Student: The target is a crossover junction endodeoxyribonuclease: MTRVLSWDVGYATGGFSVVDFNNEGQLDLLYCENIITKSKGFTDKLVEYSLHFEQLLNKYSPTVFIYEEPIMKGQVGAKLNQVIGVMRCLAKKRNLIEKSYTPTEMKKIVTGNGGADKDDVIAAVQKIFPSRVFEKDENHAADSLGLLWCYTRNCNKL

The starting minibinder is: QYPYPFDALSPETQRAVQFKKARMAANLKRLEEIEENGEGSEEEAAALIEENARIFVALLDILLSS

Tutor: All structures and binding changes here are computed predictions, not experimental observations.

Student: The first round is L28→M. The binder's L28, in helix 1, rests against target F42, A78 and K79. What happens?

Tutor: The mutation is predicted to be neutral, so the starting design remains the parent, our running best. Methionine keeps those contacts and adds target Q82, while binder P3 and L31 lose some of theirs. It appears to be a comparable nonpolar filler.

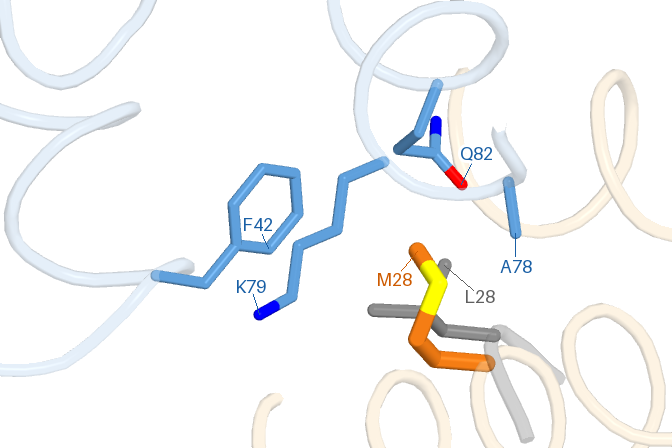
L28→M, with the old side chain in gray, the new in orange, and target F42, A78, K79 and Q82 in blue. These views use one predicted model apiece and draw its polar contacts as dashes; some don't hold up in repeat predictions, and the text doesn't count them.

Student: What about L60→E? This helix 2 leucine lies against target S50, L51 and L90.

Tutor: Predicted binding is weaker, and the variant cannot be placed reliably on the target. A charge is probably costly beside those leucines.

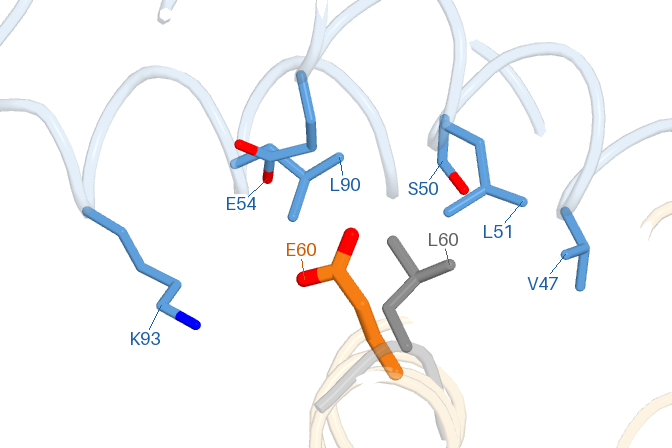
L60→E near target S50, L51, E54 and L90.

Student: And L64→K, where the leucine touches target L51?

Tutor: That is a predicted gain, and it becomes the parent. Lysine still touches L51 and forms a salt bridge with target E54. Its hydrocarbon stem and charged tip likely suit this boundary between nonpolar and acidic surface. Binder Y2 also picks up target E48 and L51, while binder P3 loses contacts.

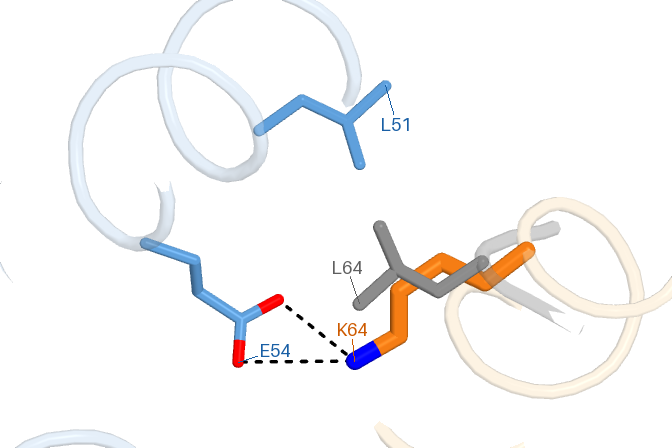
L64→K with target L51 and E54.

Student: Next is L28→F + L59→V. L28 meets target F42, A78 and K79, while L59 only grazes target T43 and V47.

Tutor: The pair brings a large predicted loss. Phenylalanine keeps the same neighbors and valine just brushes V47, but binder Y2, E32 and L63 lose contacts. The ring may fit awkwardly, or valine may weaken the helix; their effects cannot be separated.

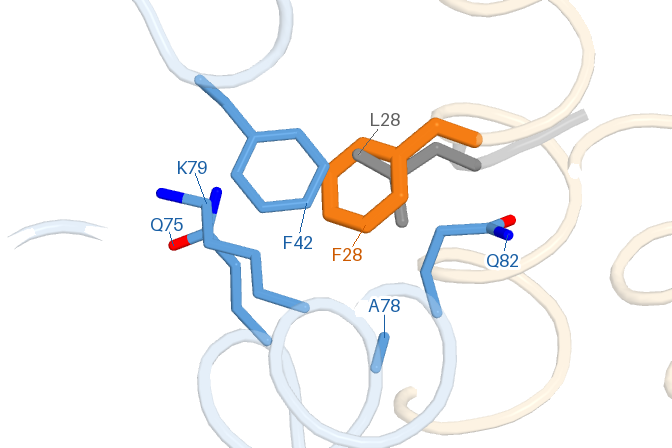
L28→F among target F42, A78 and K79.

Student: How does E35→L + L63→A fare? In this parent, E35 sits against target G74 and A78, and L63 against target V47.

Tutor: The modelled interaction gets weaker. L35 meets target M72 and A78, and A63 touches target L51 instead of V47, while binder K64 leaves L51. Less cover over V47 could matter, but either mutation may be responsible.

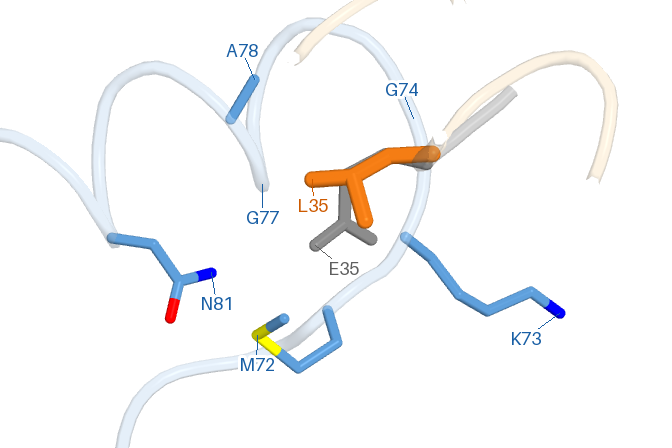
E35→L near target M72, G74 and A78.

Student: What of L31→W + F56→N? L31 touches target A78, and F56 nestles among target L46, V47, S50 and V86.

Tutor: Together they are predicted to destabilize the complex greatly. The binder shifts, with W31 reaching target A78, N81 and Q82. N56 hydrogen-bonds to S50 but gives up the ring's nonpolar partners. Emptying that patch is a plausible cause, though tryptophan may contribute.

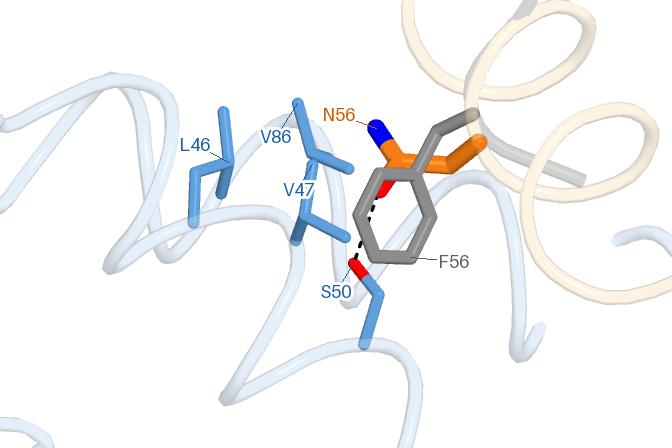
F56→N with target L46, V47, S50 and V86, the old binder overlaid on the new pose.

Student: Then L28→W + L59→S, again replacing the leucine on target F42, A78 and K79 and the one skimming T43 and V47?

Tutor: This is predicted to be deleterious. W28 loses F42, S59 has no consistent partner, and the salt bridge from binder K21 to target D44 disappears. Both a poorly fitting ring and serine's low helix preference are possible causes.

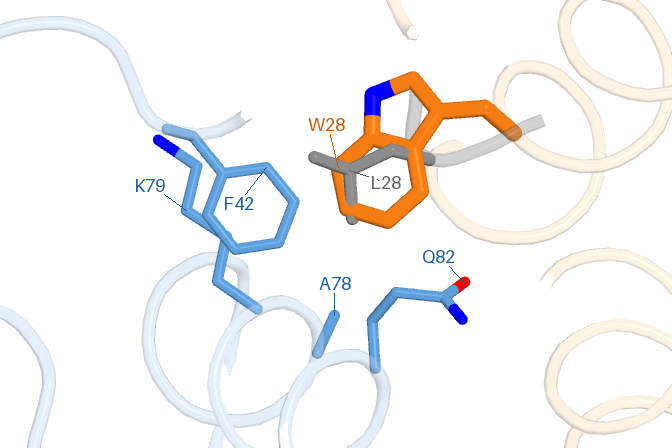
L28→W beside target F42, A78, K79 and Q82.

Student: What does Y2→V + L59→T do? Y2, in the binder's opening loop, touches target E48 and L51, and L59 lightly meets target T43 and V47.

Tutor: It gives a predicted loss. V2 contacts target L51 and Q55, T59 makes no lasting contact, and binder M24 comes off T43. The cost could arise in the loop, the helix or both.

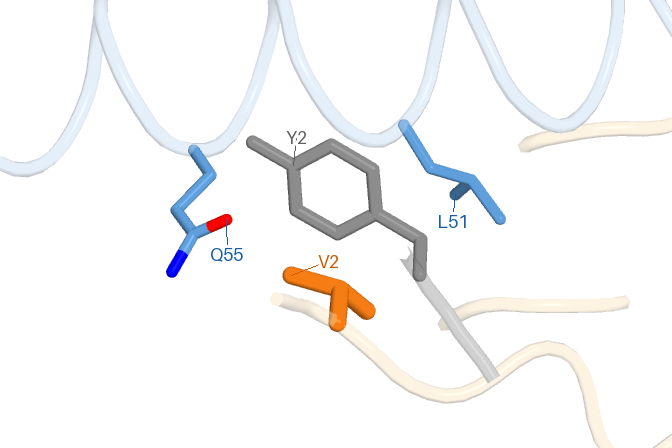
Y2→V with target L51 and Q55, the old binder overlaid on the new pose.

Student: And L28→Y alone, at the site formed by target F42, A78 and K79?

Tutor: Predicted binding is much weaker. Tyrosine loses F42, and binder L31, E32 and E35 shed contacts along helix 1. Since methionine is tolerated and every variant with a ring here fares worse, the site seems to prefer an aliphatic shape.

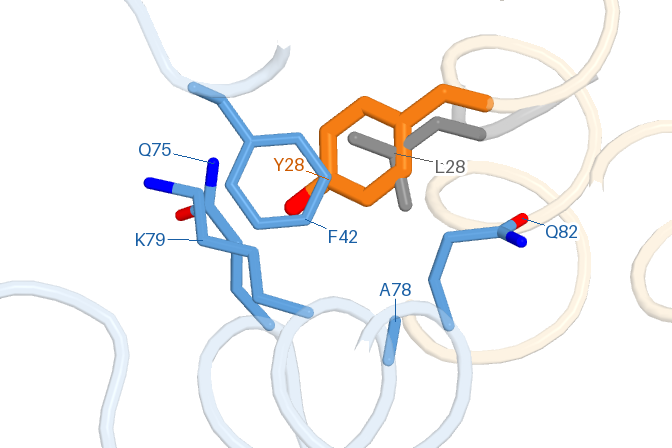
L28→Y among target F42, Q75, A78 and K79.

Student: How about A53→I? This helix 2 alanine touches target V86.

Tutor: It is predicted to stabilize the complex, and joins K64 in the parent. Isoleucine spans target Q82, G85 and V86. Glycine has no side chain, so G85 probably leaves a hollow that isoleucine fills better than alanine. Binder D61 also gains a salt bridge to target K93.

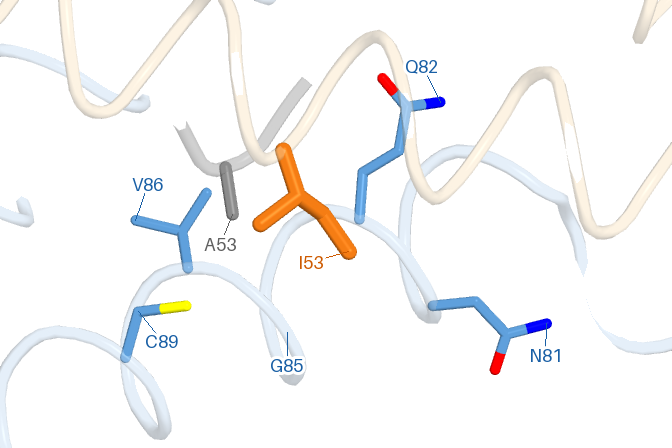
A53→I with target Q82, G85 and V86.

Student: Next comes E35→W. The glutamate now hydrogen-bonds to the backbone of target A78.

Tutor: Here the modelled interaction weakens. Tryptophan lies against target G74 and Q75 without that bond, and the new packing apparently fails to compensate.

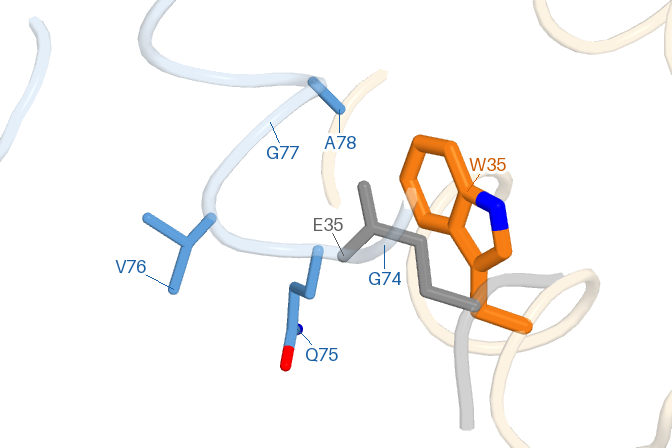
E35→W near target G74, Q75 and A78.

Student: What about E32→D + D61→T? E32 hardly reaches target K79, and D61 pairs with target K93.

Tutor: Predicted binding is essentially unchanged, so the parent stays. Neither new residue holds a target contact. The K93 salt bridge seems dispensable, although new contacts from binder Y2 and K64 may offset its loss.

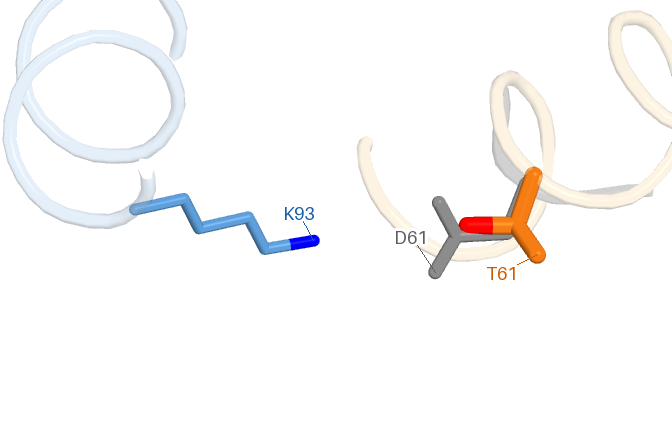
D61→T with target K93.

Student: And L59→I by itself, where leucine only brushes target V47?

Tutor: A predicted loss follows. Isoleucine has no stable target contact and other contacts are unchanged, so they explain little. Branching near the backbone may suit the helix less well.

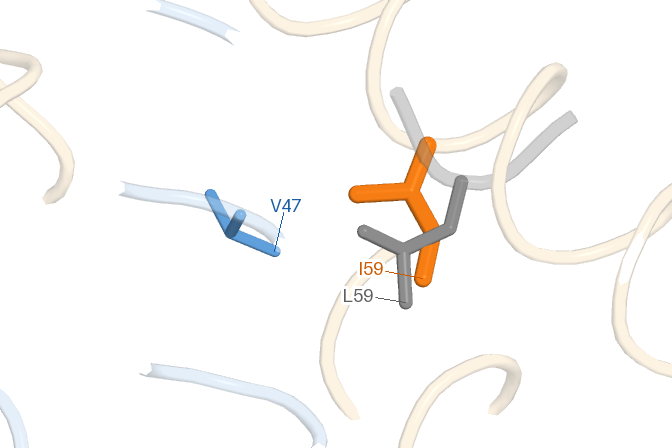
L59→I with target V47.

Student: What happens with V57→D? The valine leans on target C89.

Tutor: It is predicted to be strongly deleterious, and no reliable bound arrangement emerges. Aspartate would likely have to shed water against a nonpolar sulfur-containing side chain, and it is also a poor helix former.

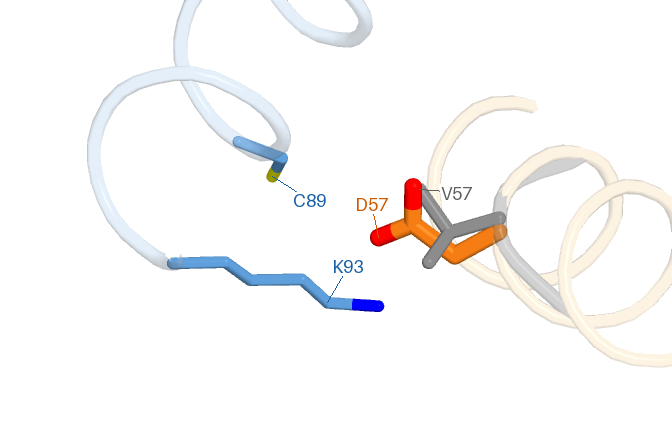
V57→D with target C89 and K93, the variant overlaid on the parent's pose.

Student: How does L60→S do, given leucine's contacts with target S50, L51 and L90?

Tutor: The modelled interaction gets far weaker. Serine scarcely reaches L90, and binder F56 loses target T43. A small polar group probably leaves this hydrophobic patch uncovered.

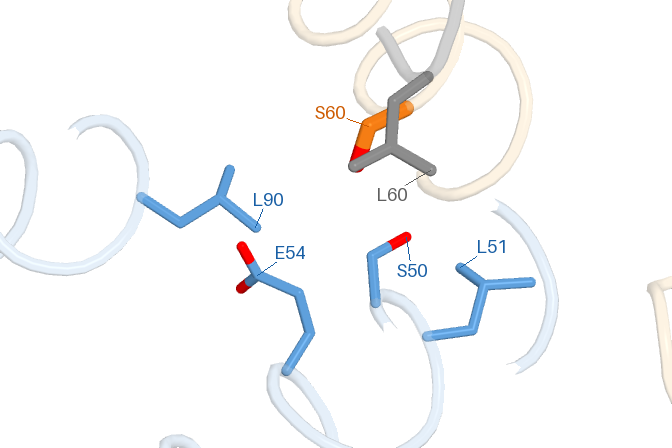
L60→S near target S50, L51, E54 and L90.

Student: And Y2→K + L60→F? Y2 has no steady partner in this parent, while L60 still covers target S50, L51 and L90.

Tutor: Predicted binding is stronger, and both mutations enter the parent. K2 forms a salt bridge with target D44, and F60 keeps leucine's partners while extending to target E54. Charge pairing and broader packing may each help, but neither is tested alone.

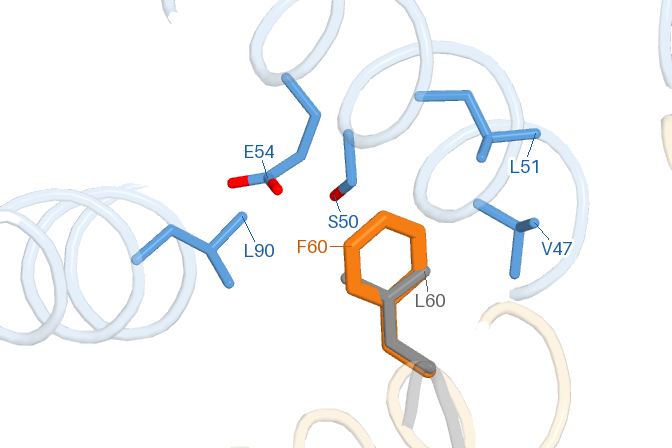
L60→F with target S50, L51, E54 and L90.

Student: What about F60→N, replacing that ring on target S50, L51, E54 and L90?

Tutor: The predicted loss is large. Asparagine loses L51 and only skims the others, and binder K64 ends up near the like-charged target R94. As with glutamate and serine, a polar group seems a poor substitute for hydrophobic bulk.

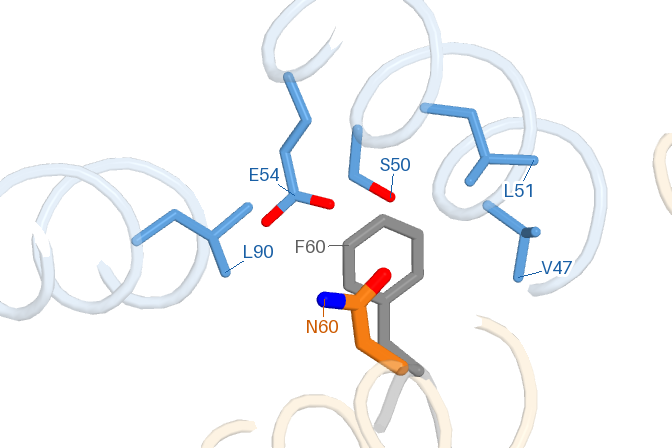
F60→N among target S50, L51, E54 and L90.

Student: How does P3→G + M24→Y turn out? P3 rests on target S39, D44, V47 and E48, and M24 on target T43.

Tutor: The pair is predicted to destabilize the complex. Y24 adds a hydrogen bond to T43, but G3 holds no contact, and binder Y4 and K21 lose their bonds to D44. Proline's rigidity may organize the loop, though tyrosine's share is unknown.

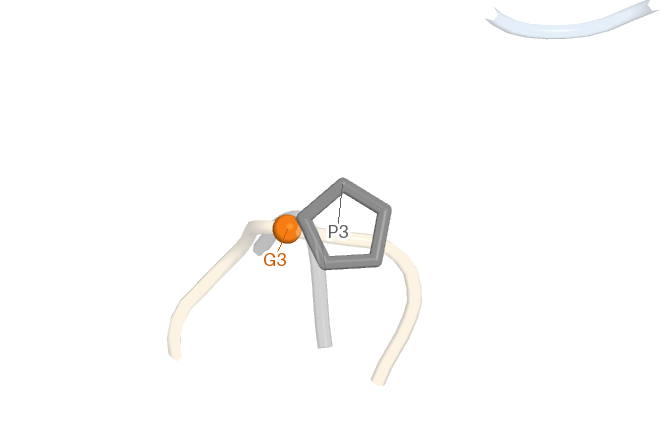
P3→G, with the old binder overlaid on the new pose and no target residue near enough to draw.

Student: Which design is best overall?

Tutor: The one carrying Y2→K + A53→I + L60→F + L64→K, with much stronger predicted binding than the start and a confidently modelled interface: QKPYPFDALSPETQRAVQFKKARMAANLKRLEEIEENGEGSEEEAAALIEENIRIFVALFDILKSS

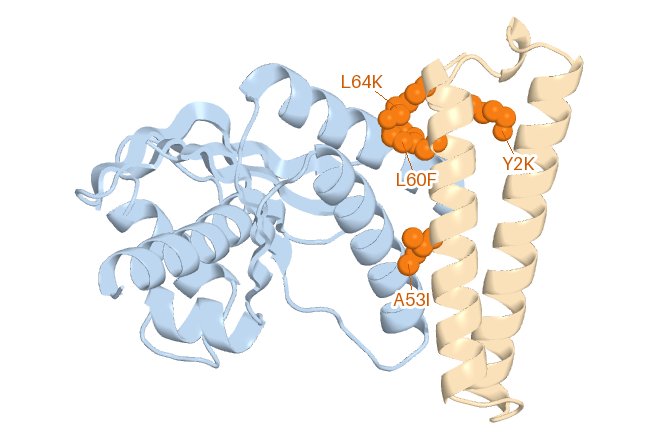
The final complex, with the target pale blue, the binder pale orange and the mutated side chains as orange spheres.

Student: So what does this target want from a binder?

Tutor: The predictions favor a hydrophobic face on helix 2: I53 over target G85 and V86, F56 among target L46, V47 and V86, V57 on target C89, and phenylalanine or leucine at 60 against target L51 and L90. Around it, they favor lysine at 64 near target E54, and binder K2, Y4 and K21 bonding to target D44, probably helped by binder P3. Elsewhere on the binder, they support leucine or methionine at 28, glutamate at 35, and leucine at 59 despite its faint contact. They disfavor polar or acidic replacements at 57 and 60, probably also at 56, and aromatic rings at 28.